# Side-chain changes in a nanobody against a bacterial UPF0033 protein

A tyrosine on a strand of the target, a bacterial UPF0033 domain-containing protein, lay against several side chains of the nanobody's CDR3 loop. All structures and outcomes described here were computed, and none was measured in an assay.

Target sequence: MTAQTDPQLDTANITPDYNLEIFGESCPYPAVATLEAMESLKKGEILEVVTDCGQSINNIPPDARNHGYTMLSIEQNGPHIRYLIRR

Starting nanobody: EVQLVESGGGLVQPGGSLRLSCAASGFIFRHYVMGWFRQAPGQEREFVALIRSGSGSTDYEDSAKGRFTISRDNAKNTVYLQMNSLKPEDTGVYFCAAALITSRYAEHYAYWGQGTQVTVSS

Backbone model:
Amino acid sequence: MTAQTDPQLDTANITPDYNLEIFGESCPYPAVATLEAMESLKKGEILEVVTDCGQSINNIPPDARNHGYTMLSIEQNGPHIRYLIRR
Amino acid sequence: EVQLVESGGGLVQPGGSLRLSCAASGFIFRHYVMGWFRQAPGQEREFVALIRSGSGSTDYEDSAKGRFTISRDNAKNTVYLQMNSLKPEDTGVYFCAAALITSRYAEHYAYWGQGTQVTVSS
């Protein structure tokens, strides 16, 4: 099950360069960890972030926008949210 | 103070087995991808195996597949590497390392142990 993000991209075919998984943590930790991880990427690289914190939708996408990153995909699959973010 | 302390290395004959352990402290272990790298004399550190923080899923370098098993125990802050069917090519210093992101590249690992020697020789 996927949420509508960018209708011109088939996110099922994007292979992220790196992955971050954050399970069992309270917000805002998933957003803090995502920003830290994005700093380790080179320009153009893609990070997959998977978390079970539903409130992350209120933090991760705005943080990405504020830092000039591109949100390529947001997918909700039951309790998990998957983000694809390009540096 | 972050510490990663490897143990379990030693001298073993080809075809033998070793189990490496890495005890971690000073950081929130369950948040980190844990990895093993090895370094032979005169070589760069090479990726061996990793285990992800959330899912616990694993990745292996090609020659380790089917012979090595990485596992973790979050309650004990410990990562393990079970090495079976050891070959002389497996000889080297094995390092435990920790990173936030899943990566096979050493530069993405923030914390490193001092290493434990594994020698596979007749």
């Amino acid at each position: 099950m996927t949420a509508q993000t960018d209708p011109q991209l088939d996110t099922a075919n994007i292979t992220p360069d790196y992955n971050l998984e954050i399970f069992g943590e309270s917000c805002p930790y998933p957003a803090v960890a995502t920003l830290e991880a994005m700093e380790s990427l080179k320009k153009g690289e893609i990070l997959e972030v998977v978390t079970d914190c539903g409130q992350s939708i209120n933090n991760i996408p705005p943080d990405a926008r504020n830092h000039g990153y591109t949100m390529l995909s947001i997918e909700q699959n039951g309790p998990h949210i998957r983000y694809l973010i390009r540096r | 103070e972050v510490q990663l302390v490897e143990s379990g290395g030693g001298l073993v004959q080809p075809g033998g087995s070793l189990r490496l352990s890495c005890a971690a402290s000073g950081f929130i272990f369950r948040h980190y991808v844990m990895g093993w790298f090895r370094q032979a004399p005169g070589q760069e550190r090479e990726f061996v195996a990793l285990i992800r923080s959330g899912s616990g899923s694993t990745d292996y370098e090609d020659s380790a597949k089917g012979r090595f098993t990485i596992s973790r125990d979050n309650a004990k802050n410990t990562v393990y590497l079970q090495m079976n069917s050891l070959k002389p090519e497996d000889t080297g210093v094995y390092f435990c390392a920790a990173a936030l992101i899943t990566s096979r590249y050493a530069e993405h690992y923030a914390y490193w142990g001092q290493g434990t020697q594994v020698t596979v020789s007749s």

Numbering is sequential along each chain and follows no antibody scheme. Initially, the binder's CDR3 met that tyrosine, Tyr18, along with target Asn19, Glu36 and Ala37. CDR2 gathered around target Glu21, while CDR1 reached target Glu25 and Tyr29. Each variant was made from, and compared with, the best design so far.

## His31 to Asn

Changing His31 to Asn made the nanobody a much looser binder in the prediction. This CDR1 histidine had packed against and hydrogen-bonded to target Glu25 and Tyr29. The shorter asparagine may have fallen short of them, although no reliable complex emerged to show this.

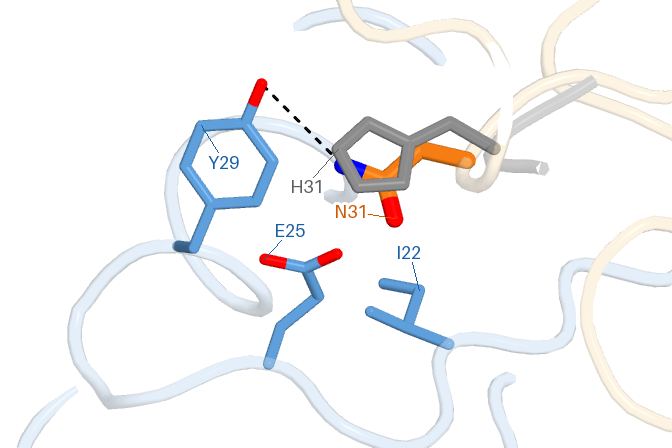
His31 to Asn, with the old side chain gray, the new one orange, and target Ile22, Glu25 and Tyr29 blue. These views use one predicted model apiece and draw its polar contacts as dashes; a bond that most other predictions lack is treated as absent in the text.

## Thr102 to Ser

Judged against the starting design, Thr102 to Ser improved predicted binding and was carried forward. Serine kept this CDR3 position's hydrogen bonds to the backbone of target Asn19, but gave up threonine's packing and side-chain bond there. A hydroxyl without the neighbouring methyl group perhaps fitted the strand more easily.

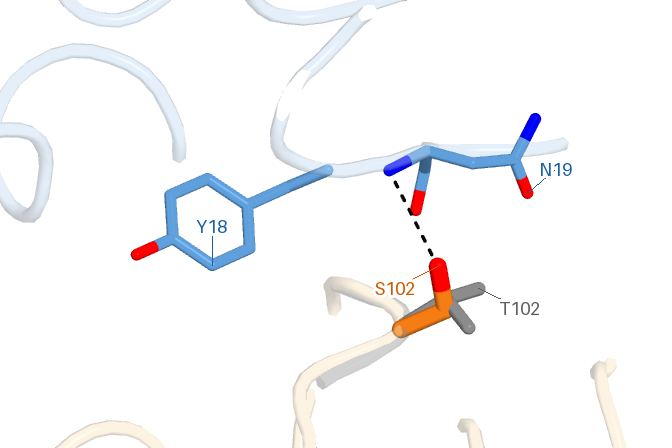
Thr102 to Ser beside target Tyr18 and Asn19.

## Ser103 to Val and His108 to Thr

The variant combining Ser103 to Val and His108 to Thr was predicted to bind much less strongly. Both original residues had rested against target Tyr18, and His108 had also hydrogen-bonded to the backbone of target Ser40. The binder could not be placed confidently, and neither change could be blamed individually.

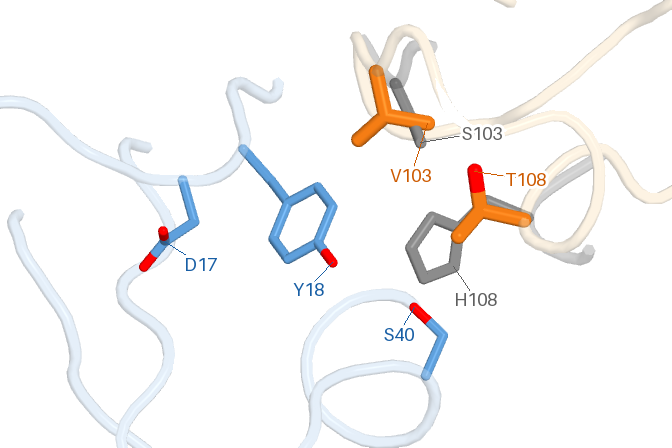
Ser103 to Val and His108 to Thr near target Asp17, Tyr18 and Ser40.

## His108 to Asp

His108 to Asp lost heavily in predicted binding and gave no dependable pose. Aspartate has no ring to lay against target Tyr18 and, when charged, cannot donate a hydrogen bond to the target backbone at Ser40, which may explain the loss.

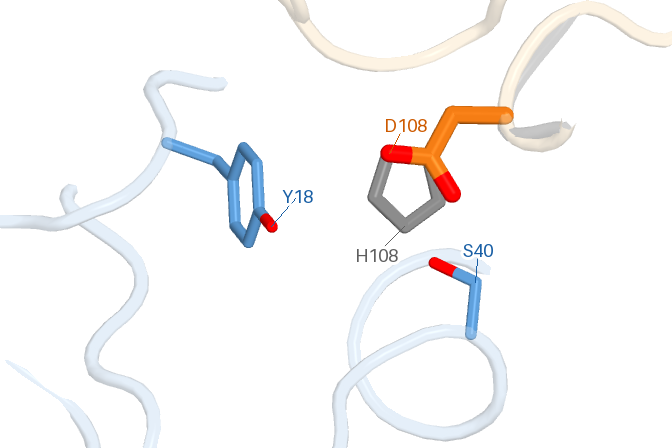
His108 to Asp, laid onto the earlier design's pose, with target Tyr18 and Ser40.

## Gly54 to Asp and Leu100 to Asp

Together, Gly54 to Asp and Leu100 to Asp made the modelled binder far looser, with its position uncertain. The Gly54 backbone had hydrogen-bonded to target Glu21, and Leu100 had leaned on target Glu36. Placing carboxylates beside these glutamates plausibly caused repulsion.

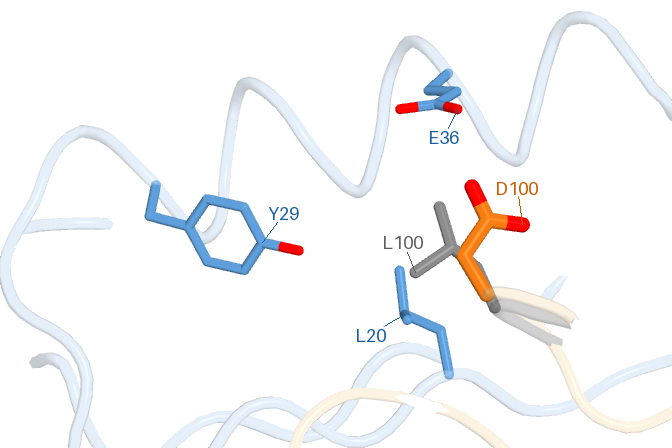
Leu100 to Asp, laid onto the earlier design's pose, with target Leu20, Tyr29 and Glu36.

## Ser102 to Tyr and Tyr105 to Met

Against the best design so far, Ser102 to Tyr with Tyr105 to Met sharply diminished predicted binding. Ser102 had bonded to the backbone of target Asn19, while Tyr105 had touched target Tyr18. Crowding at the strand or loss of aromatic packing could have been responsible, but no trustworthy complex was obtained.

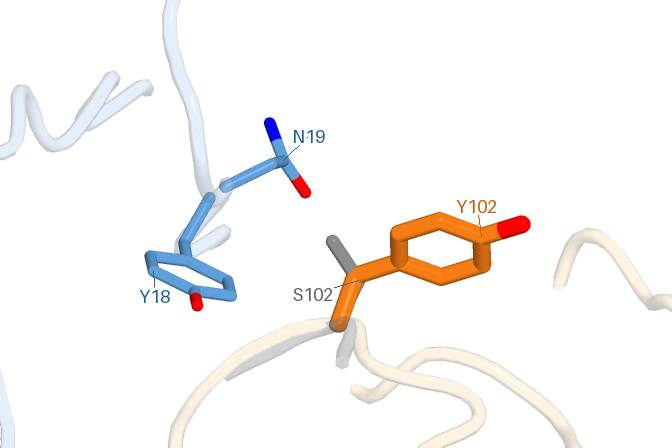
Ser102 to Tyr beside target Tyr18 and Asn19.

## His31 to Trp

The His31 to Trp variant was expected to bind far less strongly and had no well-defined pose. Histidine had fitted against target Glu25 and Tyr29, hydrogen-bonding to the glutamate. Tryptophan can also donate a hydrogen bond, but its broad, rigid ring may have been the wrong shape.

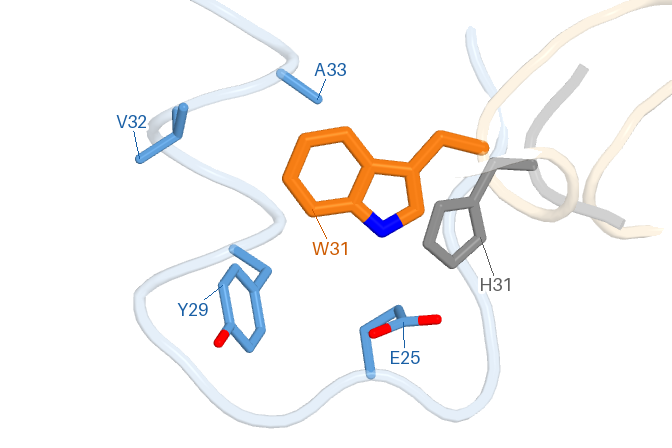
His31 to Trp among target Glu25, Tyr29, Val32 and Ala33.

## Ser102 to Thr and His108 to Asn

Ser102 to Thr with His108 to Asn came out far behind in computed binding. Threonine recovered its earlier contacts with target Asn19. Asn108 touched and hydrogen-bonded to target Tyr18, but the bond to target Ser40 disappeared, as did packing by binder Tyr105. These losses probably compounded the return to the less favourable threonine.

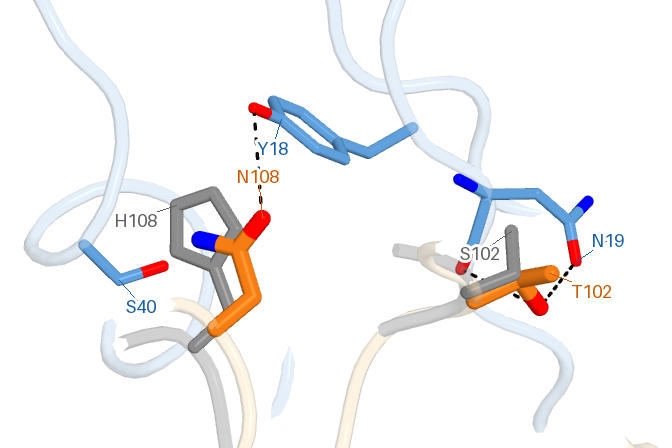
Ser102 to Thr and His108 to Asn with target Tyr18, Asn19 and Ser40.

## His31 to Arg and Ser57 to Arg

His31 to Arg with Ser57 to Arg made a much tighter predicted binder, and both changes were carried forward. Arg31 preserved the packing against target Glu25 and Tyr29 and replaced the hydrogen bond to Glu25 with a salt bridge. Binder Arg52 also gained a salt bridge to target Glu21 and packing against Asn19. Position 57 made no lasting contact before or after. The added positive charge probably suited this acidic surface, though this variant could not apportion the credit.

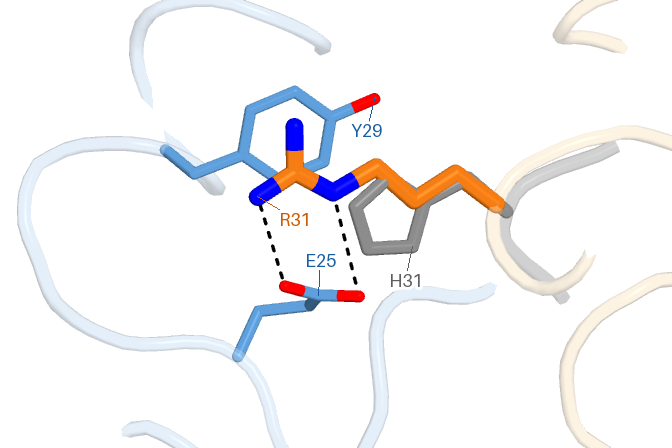
His31 to Arg beside target Glu25 and Tyr29.

## Arg30 to Lys and Ser102 to Gly

Judged against the best design so far, Arg30 to Lys with Ser102 to Gly greatly diminished predicted binding. Arg30 in CDR1 had formed a salt bridge with target Glu25, whereas lysine, despite its equal charge, only grazed target Gly24 and Glu25. Glycine kept the main-chain bond to target Asn19 but had no hydroxyl to make a second. Binder Arg52 and Ser53 also lost their bonds to target Glu21, so all three loops appeared to have slackened.

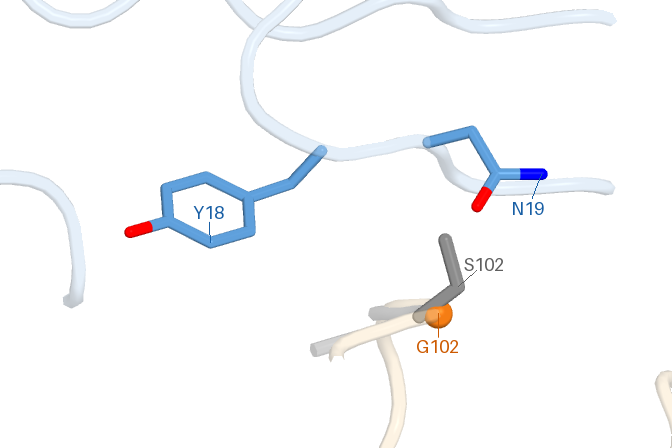
Ser102 to Gly beside target Tyr18 and Asn19.

## Arg31 to His

The Arg31 to His variant was predicted to bind less strongly. Histidine packed against and hydrogen-bonded to target Glu25 and Tyr29, but the salt bridge was gone. Because binder Arg57 remained, this reversal isolated a benefit of Arg31, most likely its charge.

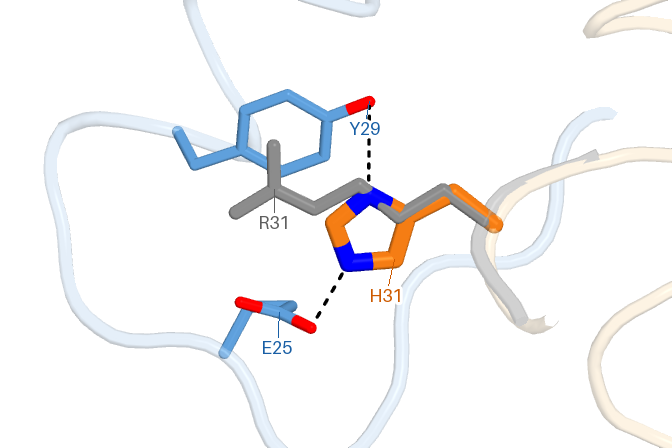
Arg31 to His beside target Glu25 and Tyr29.

## Ser103 to Val

On its own, Ser103 to Val was a heavy loser in modelled binding. Valine lay against target Tyr18 as serine had, but its neighbours rearranged. Binder Ser102 traded its hydroxyl's bond to the backbone of target Asn19 for packing, binder His108 moved its hydrogen bond from target Ser40 to Tyr18, and binder Arg52 ceased to pack against Asn19. The branched side chain may have nudged the loop out of position.

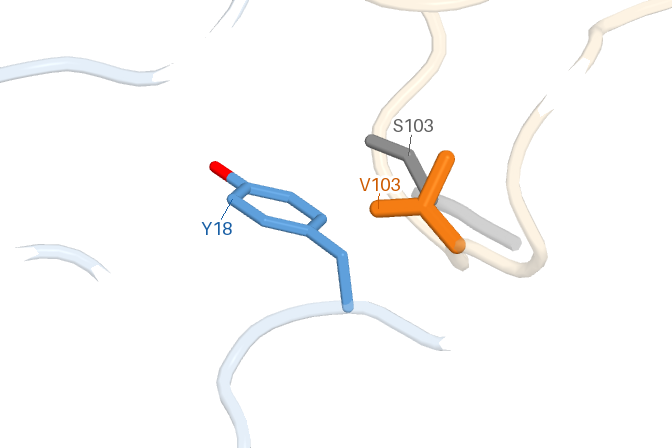
Ser103 to Val against target Tyr18.

## Gly54 to Trp and Ser102 to Tyr

Gly54 to Trp with Ser102 to Tyr was expected to make the binder much looser. Tryptophan in CDR2 packed against target Glu21 and Phe23, which glycine had only brushed, and Tyr102 lay against target Asn19 with its main-chain bond intact. However, the bonds from the former Ser102 hydroxyl and binder Ser53 to the target backbone were lost. The extra packing seemingly did not compensate.

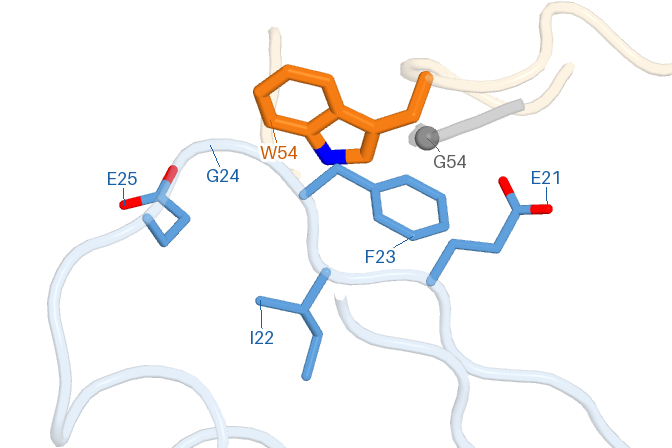
Gly54 to Trp along target Glu21, Ile22, Phe23, Gly24 and Glu25.

## Ile101 to Leu

Compared with the best design so far, Ile101 to Leu conferred much weaker computed binding. Leucine retained isoleucine's contacts with target Tyr18 and Ala37 and reached Leu20 as well. Yet binder Leu100 came away from target Glu36, binder Tyr105 left Tyr18, and binder Arg52 lost its salt bridge. Since the two side chains are isomers, the position of the branch probably mattered for seating CDR3.

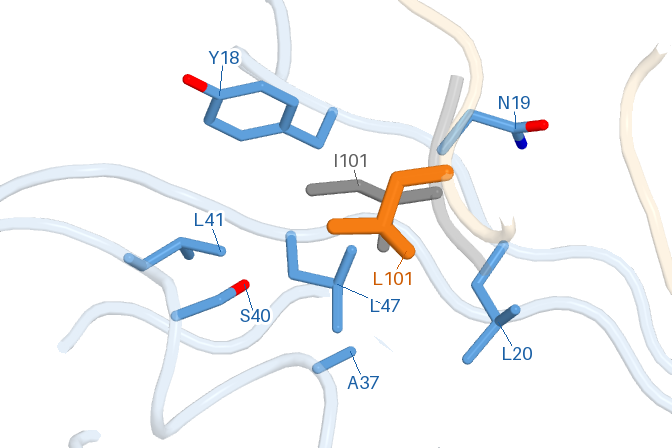
Ile101 to Leu among target Tyr18, Leu20, Ala37 and their neighbours.

## Ser102 to His and Tyr105 to Val

The variant carrying Ser102 to His and Tyr105 to Val bound far less strongly in the prediction. Histidine kept the main-chain bond to target Asn19 and engaged its side chain, but did not replace serine's second bond to the backbone. Valine scarcely reached target Tyr18, where the tyrosine had packed. Either loss could have contributed.

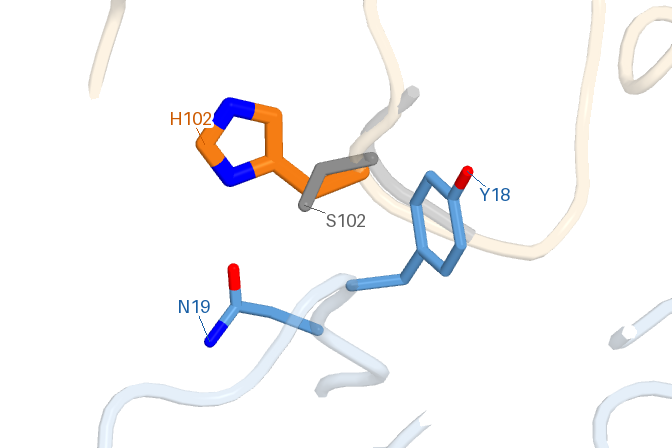
Ser102 to His beside target Tyr18 and Asn19.

## His108 to Leu

His108 to Leu lost by a wide margin in predicted binding. Leucine still rested on target Tyr18 but could not hydrogen-bond to the backbone of target Ser40, and binder Arg52 stopped packing against target Asn19. Hydrophobic contact alone therefore seemed insufficient here.

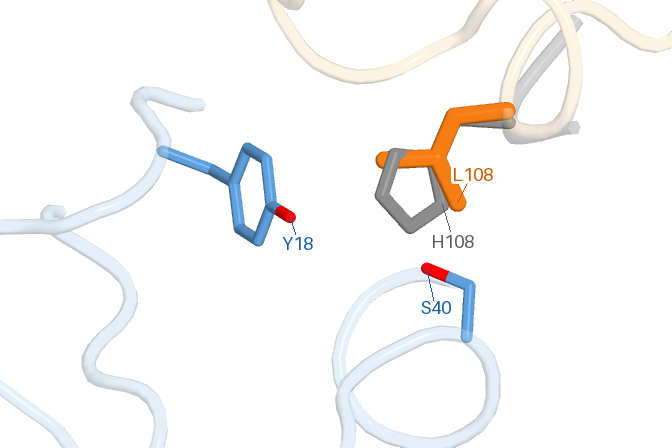
His108 to Leu with target Tyr18 and Ser40.

## Ser102 to Gly

Ser102 to Gly alone made a looser binder in the model. Glycine still hydrogen-bonded to target Asn19 through its main chain, but the hydroxyl's bond vanished, along with the salt bridge from binder Arg52 to target Glu21. Small size was apparently only part of serine's advantage. The drop was milder than when Arg30 to Lys accompanied it, suggesting that the lysine had carried its own cost.

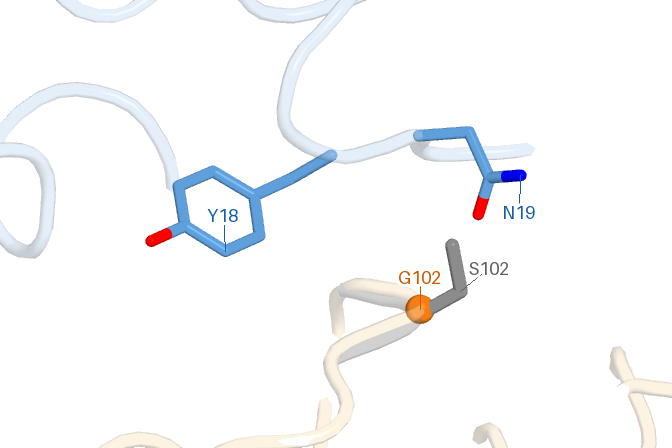
Ser102 to Gly next to target Tyr18 and Asn19.

## Arg30 to Ser and Ser102 to Phe

Against the best design so far, Arg30 to Ser with Ser102 to Phe severely diminished predicted binding. Ser30 made no sustained contact where arginine had bridged to target Glu25. Phenylalanine kept the main-chain bond to target Asn19 but offered packing in place of the hydroxyl's bond. Binder Arg52 also lost its packing there, and binder Ser53 its bond to target Glu21. Both changes plausibly contributed.

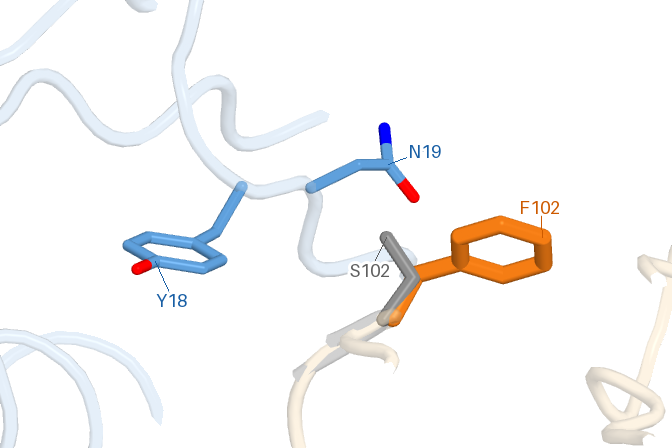
Ser102 to Phe beside target Tyr18 and Asn19.

## Arg31 to Met and His108 to Leu

The variant with Arg31 to Met and His108 to Leu was expected to bind far less strongly, and its placement was unresolved. Neither nonpolar side chain could have supplied the former salt bridge to target Glu25 or hydrogen bond to target Ser40, so two separate anchors were probably weakened at once.

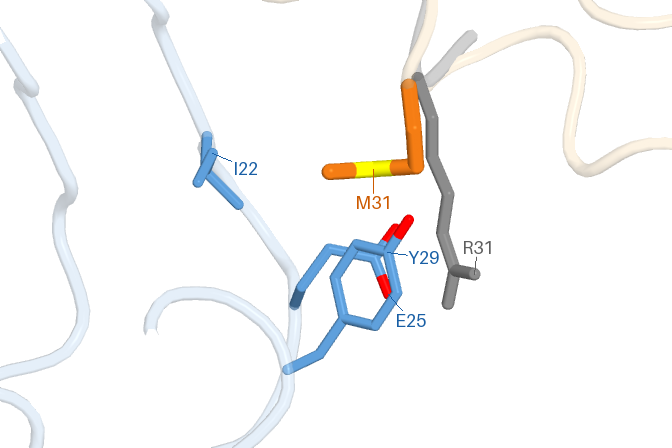
Arg31 to Met near target Ile22, Glu25 and Tyr29.

## The final design and what the target favoured

The best design overall carried Thr102 to Ser, His31 to Arg and Ser57 to Arg. It was predicted to bind far more strongly than the starting nanobody, with a confidently modelled interface.

Final nanobody: EVQLVESGGGLVQPGGSLRLSCAASGFIFRRYVMGWFRQAPGQEREFVALIRSGSGRTDYEDSAKGRFTISRDNAKNTVYLQMNSLKPEDTGVYFCAAALISSRYAEHYAYWGQGTQVTVSS

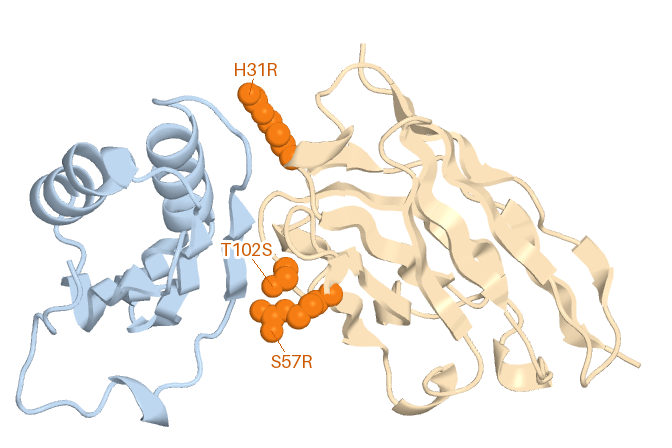
The final complex, with the target pale blue, the binder pale orange, and side chains that differ from the start as orange spheres.

The predictions favoured arginines facing the target's acidic residues, with binder Arg30 and Arg31 bridging to target Glu25 and binder Arg52 to Glu21. Binder Ser53 and Ser55 added hydrogen bonds at Glu21, although they and Arg52 were never varied, and any contribution from Arg57 remained unknown.

In CDR3, the predictions favoured exact shape and hydrogen bonds to the target's backbone. Binder position 102 did best with serine, whose small hydroxyl-bearing side chain reached the backbone of target Asn19. Position 108 did best with histidine, which both packed against target Tyr18 and bonded to Ser40. Around that same tyrosine, isoleucine was preferred to leucine at binder position 101 and serine to valine at 103. Binder Leu100 and Tyr105 completed the packing, but were changed only in pairs.

The predictions argued against aspartates at this acidic interface, bulky rings at position 102, and exchanging a salt bridge or a bond to the target backbone for packing alone.